Mutations in a nanobody against a bacterial cyclophilin-like protein

The target was a cyclophilin-like domain-containing protein from bacteria.

Target sequence: MRISVSGNGKKILFDLNDSSAALDLYNQLPLTINVKNFSTNEKVFYPPESLNVKNTPMANAKKGTLAYYAPWADVVMFYDHFGKGSGLYELGEAVSGKELIESLSGIIEIEKVEK

Starting nanobody (numbered sequentially, not by an antibody scheme): QVQLVETGGGLVQPGGSLRLSCTASGFTLRSSTMNWVRQAPGKGLEWLSGIIAYGDIPYYADSVKGRFTISRDNAKNTLYLQMNSLQPDDTAVYFCAKPGPDAKYTRNLLAGLGYWGQGTQVTVSS

Predicted structure:
């Protein structure tokens, strides 16, 4: 499964893993949604429906990691190192455009992409 | 005045099972993400499991995935932890906990927990 995240003239491609949470995100697409910055390493959005992490590996997050933080129910695009954290699950990784994540702002479009 | 009271701890043989209960008062359980945390003798806190507000979606630490099941009964305002295949290294005090005001400032899950029960002892021994 591949997705695109587009906003303010930028496009990032992520390959999703085969986890239950990644599938739940994929099945909510397309989304038009606001992106927010958190801390010095994250761009986040809140999918309309929570993701089920039943079959989802815990993240070891680095630049380009796509993750889900279950306590806030937000999807996280990392643009710098984070590592591991309780409640943080991996959804996938950037295959192009990971340097653009940090400058992503405002309204984004999240869409399914044919590989 | 948020209160959380754990019950159901006790002595169990290796391979055994226990169900812990956490009765909540002073807030609506459904409206909060709820957590189980344990502290083994001489060790730090270990987060075990959470269940998301409103959606009842559970999530687990790798160390207990497949053995432990978190659930809640919103009508009884009670959180549960079903623990199966218990081993001696599961011996600990078990706490239920909910996020406090600082949770929104950190992805350190334990640091964000602001309300705790008194804990219930689980001992797994032959």
């Amino acid at each position: 499964m591949r997705i695109s995240v587009s906003g303010n003239g930028k496009k990032i491609l992520f390959d999703l893993n085969d986890s239950s949470a990644a599938l739940d995100l994929y099945n909510q697409l397309p989304l038009t949604i606001n992106v927010k910055n958190f801390s010095t390493n994250e761009k986040v959005f809140y999918p309309p429906e929570s993701l089920n992490v039943k079959n989802t590996p815990m993240a070891n997050a680095k630049k380009g990691t796509l993750a889900y933080y279950a306590p806030w129910a937000d999807v996280v695009m990392f643009y710098d190192h984070f590592g591991k954290g309780s409640g943080l699950y991996e959804l996938g990784e950037a295959v192009s455009g990971k340097e653009l994540i940090e400058s992503l702002s405002g309204i984004i479009e999240i869409e399914k992409v044919e590989k | 005045q948020v209160q959380l009271v754990e019950t159901g701890g006790g002595l169990v043989q290796p391979g055994g099972s226990l169900r812990l209960s956490c009765t909540a008062s002073g807030f609506t359980l459904r409206s909060s993400t709820m957590n189980w945390v344990r502290q083994a003798p001489g060790k730090g806190l270990e987060w075990l499991s959470g269940i998301i507000a409103y959606g009842d979606i559970p999530y687990y630490a790798d160390s207990v995935k497949g053995r432990f099941t978190i659930s809640r009964d919103n009508a009884k305002n009670t959180l549960y932890l079903q623990m199966n295949s218990l081993q001696p290294d599961d011996t600990a005090v078990y706490f239920c906990a909910k996020p406090g005001p600082d949770a929104k400032y950190t992805r350190n899950l334990l640091a964000g927990l602001g309300y705790w029960g008194q804990g219930t002892q689980v001992t797994v021994s032959s």

All structures and binding outcomes described here were computed, and none was measured.

The first mutant carried Y59K in CDR2 of the nanobody. The starting design had no reliable placement on the target, so no contacts could be assigned to its tyrosine. The mutation was predicted to weaken binding. The placement stayed uncertain with lysine, offering no structural explanation, and the starting design remained the current lead.

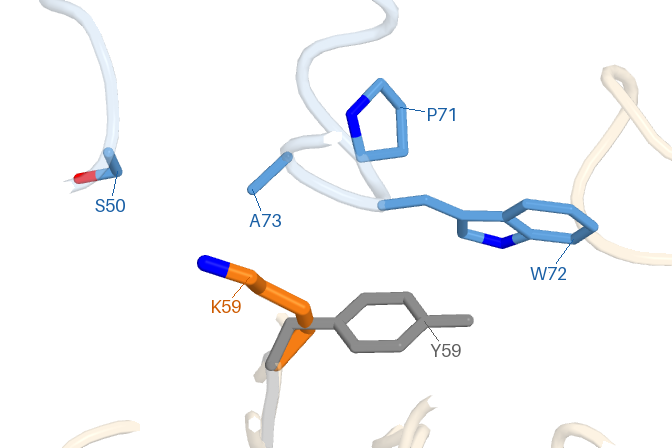
Y59K near target S50, P71, W72 and A73, with the old binder laid onto the new pose; in close-ups the old side chain is gray, the new one orange and the target's residues blue. Here and below, any dashes link polar atoms that lie close in one sampled model; only those that persist from model to model count as bonds in the text.

I57N exchanged a CDR2 isoleucine, likewise without assignable contacts, for a polar residue of similar size. Computed binding went up sharply. The nanobody now took a well-defined position, with N57 hydrogen-bonded to target S50 and resting against target N52. An amide, which can both donate and accept hydrogen bonds, probably suited this polar loop better than a hydrocarbon did. The mutant became the current lead.

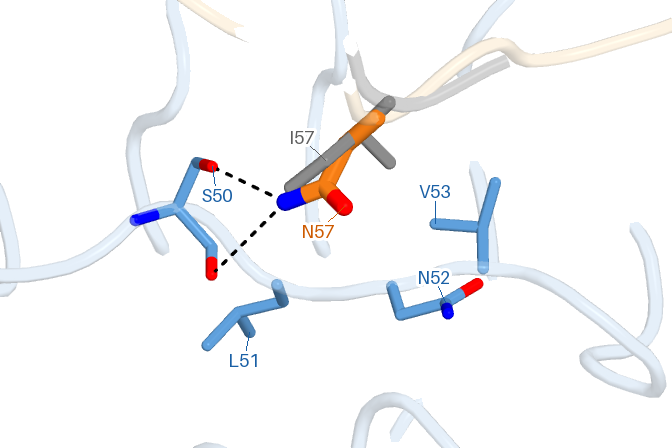
I57N beside target S50, L51, N52 and V53.

In CDR3, L109I altered a leucine that lay against target P71 and S86. This mutant was predicted to bind more weakly and was set aside. Isoleucine kept both partners, but contacts shifted elsewhere. Binder T33 gained packing and a hydrogen bond to the backbone of target P71, and binder I52 met target S50. Meanwhile binder W47 left target S86, and target Y89 lost both its packing with binder Y59 and its hydrogen bond to the backbone of binder Y60. These losses may have outweighed the gains.

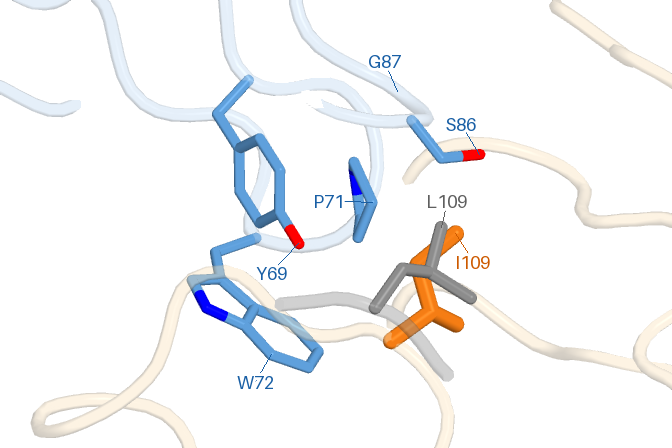
L109I among target Y69, P71, W72, S86 and G87.

K104V replaced a CDR3 lysine that only grazed target F38 and W72. The change was expected to reduce affinity greatly, and lysine was retained. With valine, the complex could not be modelled reliably. The lysine's faint contacts did not explain so large a loss, although its charge or its influence on loop shape may have mattered.

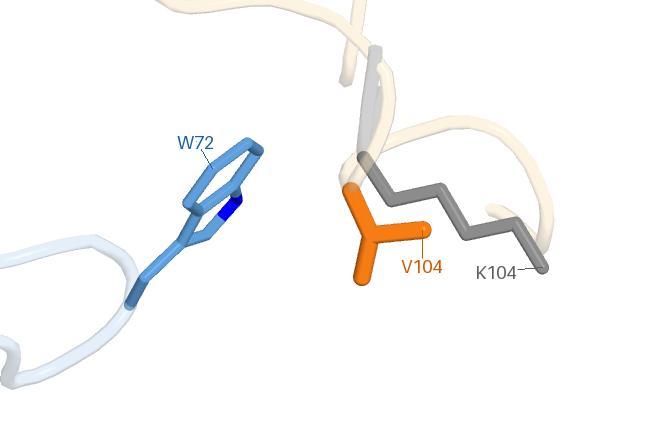
K104V next to target W72.

G55S added a small side chain to CDR2, where glycine had made no consistent contact with the target. The mutation was predicted to strengthen binding. The serine formed a hydrogen bond to target S50, already a partner of binder N57, while binder I52 gained contact with target A70 and binder Y59 with target G87. A further polar attachment plausibly helped to seat the whole loop. G55S/I57N became the current lead.

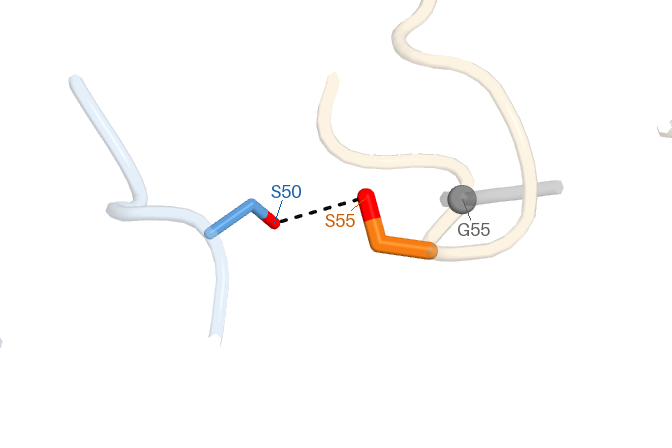
G55S beside target S50.

Y59W enlarged the CDR2 tyrosine, which in the current lead nestled against target A70, P71, G87 and Y89. Computed binding went down steeply, and the mutation was dropped. No dependable binding mode remained, suggesting that the fused rings of tryptophan did not fit the space occupied by tyrosine.

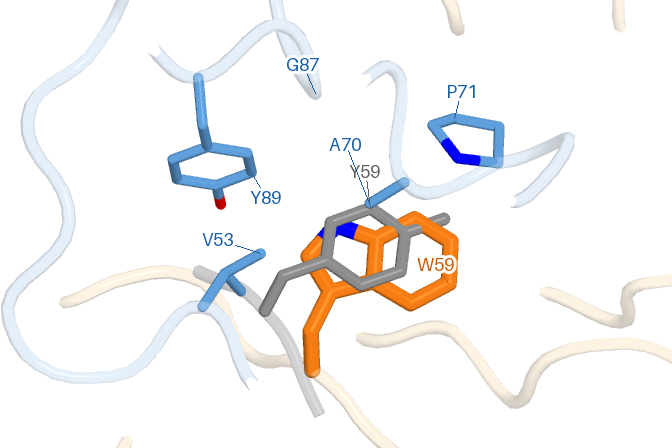
Y59W among target V53, A70, P71, G87 and Y89.

T106I changed a CDR3 threonine in light contact with target F38, Y69 and W72. It was predicted to destabilize the complex and was not kept. Isoleucine engaged these aromatic residues no more closely, and the backbone of neighbouring binder R107 lost its hydrogen bond to target Y69. The larger, nonpolar side chain may have disturbed the loop without adding useful packing.

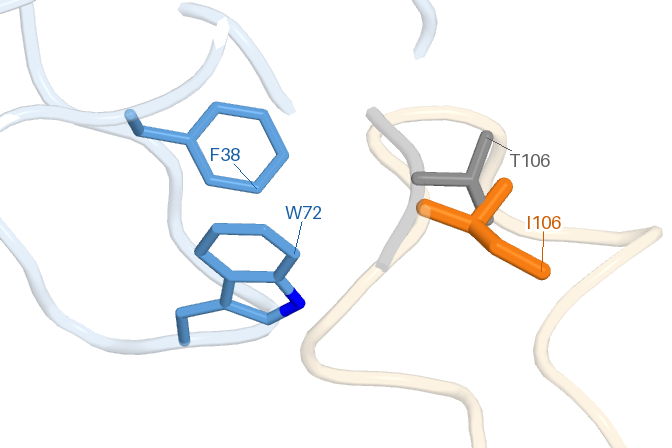
T106I near target F38 and W72.

Y59A removed the CDR2 ring that touched target A70, P71, G87 and Y89. The mutant was predicted to bind far more weakly, so tyrosine stayed. The nanobody could no longer be placed with confidence, probably because a methyl group could not cover the surface that the ring had spanned.

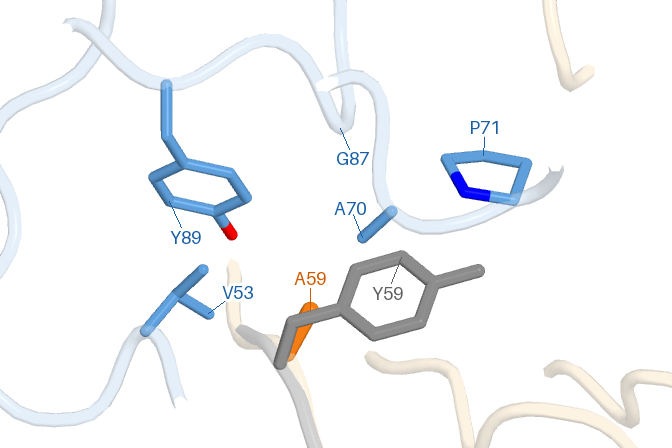
Y59A laid onto the earlier design's pose, with target V53, A70, P71, G87 and Y89.

L109W put tryptophan in place of the CDR3 leucine that met target P71 and S86. This was expected to reduce affinity severely, and the current lead was unchanged. The modelled arrangement became uncertain, perhaps because there was too little room beside the target proline for a large, rigid side chain.

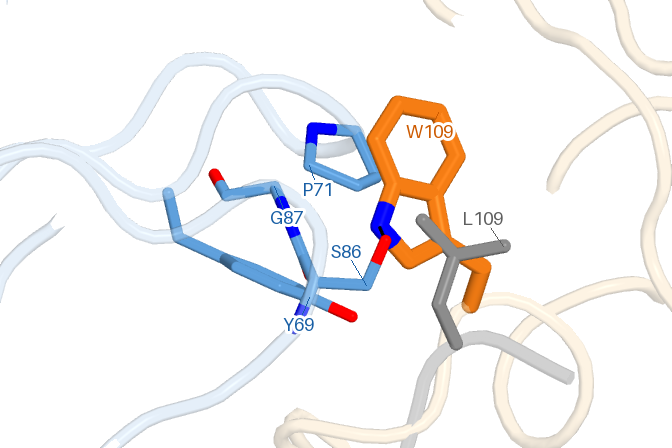
L109W among target Y69, P71, S86 and G87.

R107Y replaced a CDR3 arginine that formed salt bridges with target E42 and D74 and lay against F38, E42, Y69, W72 and F82. Its backbone also hydrogen-bonded to target Y69. The mutation was predicted to destabilize the complex greatly and was rejected. The tyrosine mutant had no well-defined binding mode. Arginine apparently matched a site that was both aromatic and acidic, whereas tyrosine offered a ring but no positive charge.

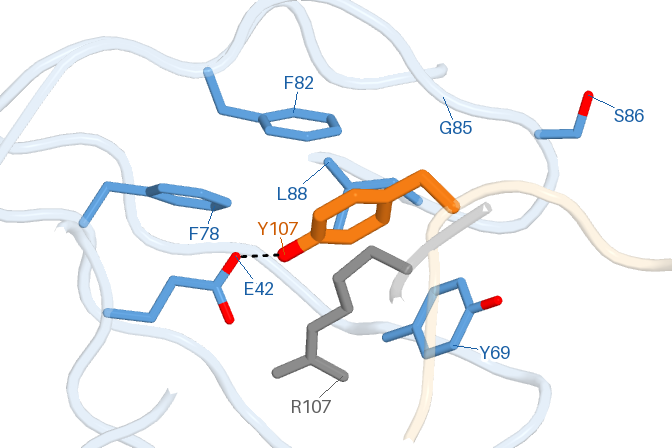
R107Y with target E42, Y69, F78, F82, G85, S86 and L88.

N57S shortened the CDR2 residue that hydrogen-bonded to target S50 and leaned on target N52. Computed binding fell by a wide margin, and asparagine was retained. Serine only brushed target S50, and binder S55 lost its own hydrogen bond to that residue. New contacts, from binder D62 to target M58 and from binder K65 to the backbone of target T56, did not compensate. Polarity alone seemed insufficient at position 57 without the reach of asparagine.

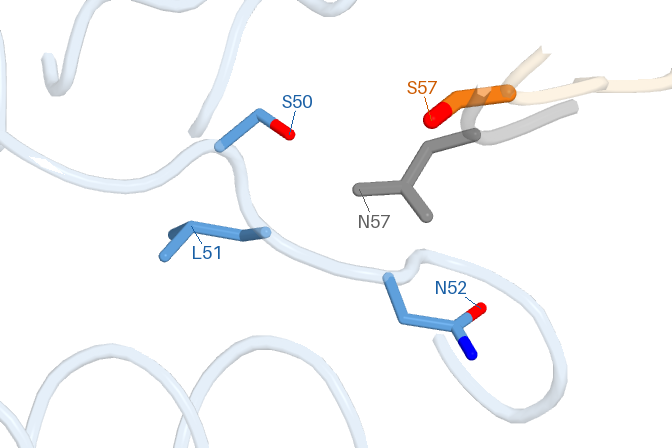
N57S beside target S50, L51 and N52.

T106Y introduced a ring where the CDR3 threonine skimmed target F38, Y69 and W72. It was predicted to weaken binding substantially and was discarded. Tyrosine made the same marginal contacts, which left the loss unexplained. Placing an aromatic residue near the target's rings was not enough to produce stacking.

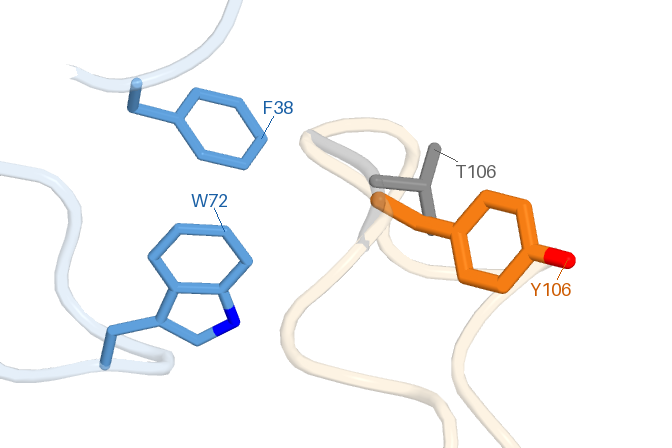
T106Y near target F38 and W72.

L109I was then made in the G55S/I57N background, where the CDR3 leucine still rested on target P71 and S86. The mutant was predicted to bind much more tightly. Isoleucine touched the same residues, so its partners alone did not explain the gain, but the contacts lost in the earlier L109I mutant were not lost here. The two backgrounds differed only by G55S, suggesting that a better-secured CDR2 let the nanobody benefit from the differently branched side chain. G55S/I57N/L109I became the current lead.

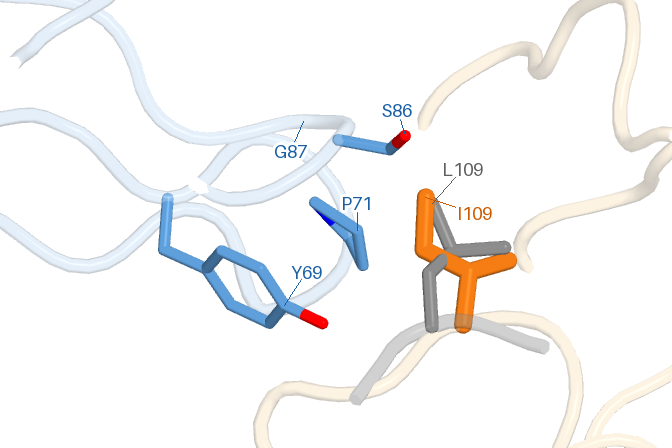
L109I among target Y69, P71, S86 and G87.

N57E changed the CDR2 asparagine, which now hydrogen-bonded to the backbones of target S50 and L51 as well as to the S50 side chain, and still touched target N52. The mutation was expected to reduce affinity sharply and was not carried forward. No trustworthy model of the complex emerged. Glutamate is longer, charged and normally unable to donate a side-chain hydrogen bond, so it probably could not reproduce the amide's network.

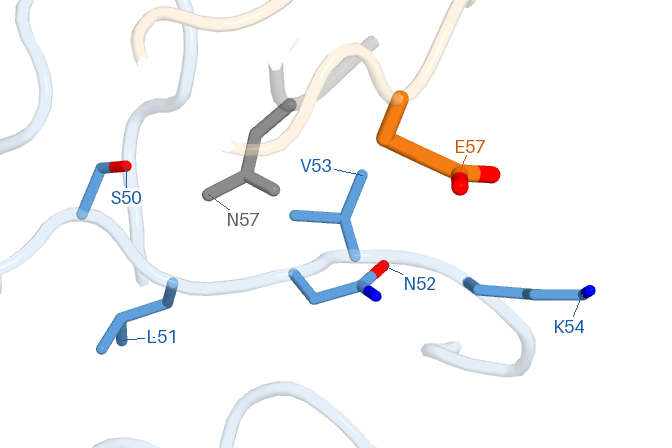
N57E beside target S50, L51, N52, V53 and K54.

R107V placed a short, branched residue in CDR3, where arginine paired with target E42 and D74 and lay among F38, Y69, W72 and F82. Computed binding went far down, and arginine was kept. The mutant's position on the target was unresolved. Valine lacked the charge, as tyrosine had, and was presumably also too short to fill the site.

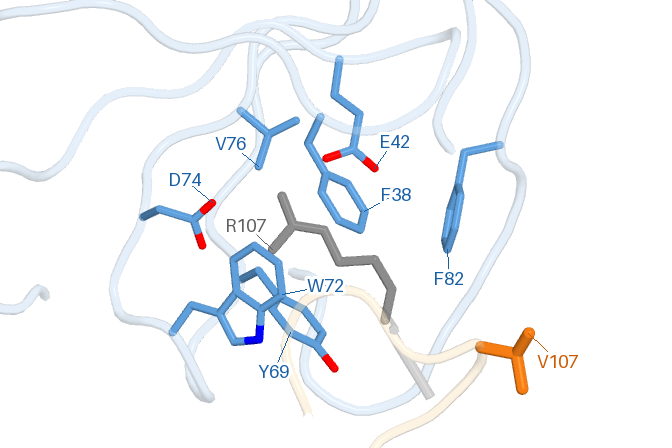
R107V laid onto the earlier design's pose, with target F38, E42, Y69, W72, D74, V76 and F82.

P58F replaced a CDR2 proline in glancing contact with target V53. The mutant was predicted to bind much more weakly, leaving the current lead in place. Phenylalanine made no firmer contact with that valine, so the interface gave no clear reason. Proline may have served to restrain the backbone between binder N57 and Y59.

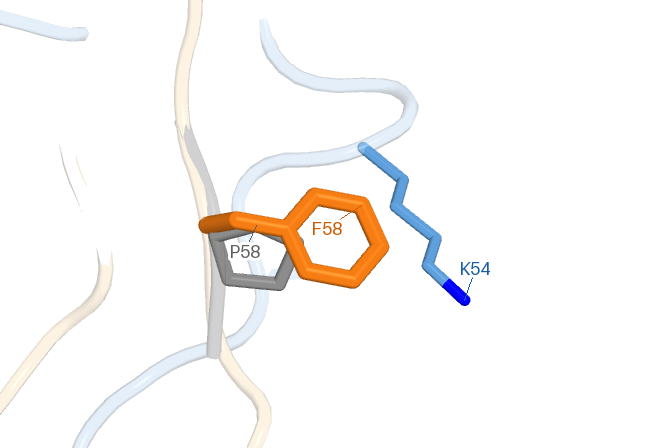
P58F near target K54.

N108W enlarged a CDR3 asparagine that only just reached target Y69. The change was predicted to destabilize the complex strongly and was not adopted. Tryptophan did gain packing against target F82, but any benefit was evidently outweighed, possibly by strain in the loop next to binder R107.

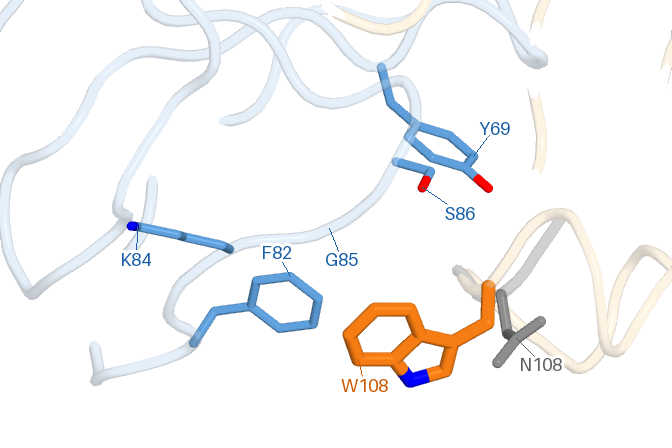
N108W with target Y69, F82, K84, G85 and S86.

The best design of the series was G55S/I57N/L109I. It had a confidently modelled interface and was predicted to bind far more tightly than the starting nanobody.

Final sequence: QVQLVETGGGLVQPGGSLRLSCTASGFTLRSSTMNWVRQAPGKGLEWLSGIIAYSDNPYYADSVKGRFTISRDNAKNTLYLQMNSLQPDDTAVYFCAKPGPDAKYTRNILAGLGYWGQGTQVTVSS

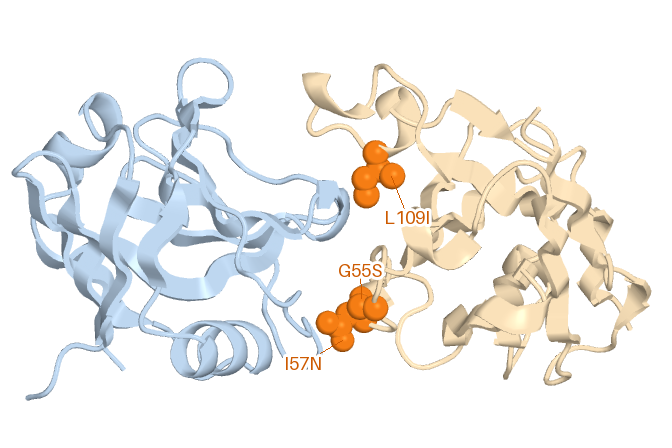
The whole final complex, with the target in pale blue, the binder in pale orange and the side chains of G55S/I57N/L109I as orange spheres.

Taken together, the predictions favored a binder that engaged this target through both CDR2 and CDR3. In CDR3 they favored arginine at 107, pairing with target E42 and D74 amid aromatic side chains, and a medium-sized aliphatic residue at 109 against target P71 and S86, with isoleucine preferred only when binder S55 was present. In CDR2 they favored serine at 55 and asparagine at 57 as neutral hydrogen-bonding partners for the loop around target S50, and tyrosine at 59 over target A70, P71, G87 and Y89. Further modelled contacts, not tested by mutation, joined binder framework W47 to target S86, binder I52 to target S50 and A70, and the backbone of binder A103 to target W72.

The predictions disfavored uncharged replacements at binder position 107, a hydrophobic, shorter or acidic residue at 57, a much smaller or a larger one at 59, and tryptophan at 109. They also favored leaving binder P58, K104, T106 and N108 alone: although these residues hardly met the target, every hydrophobic or aromatic replacement tried there lowered computed binding.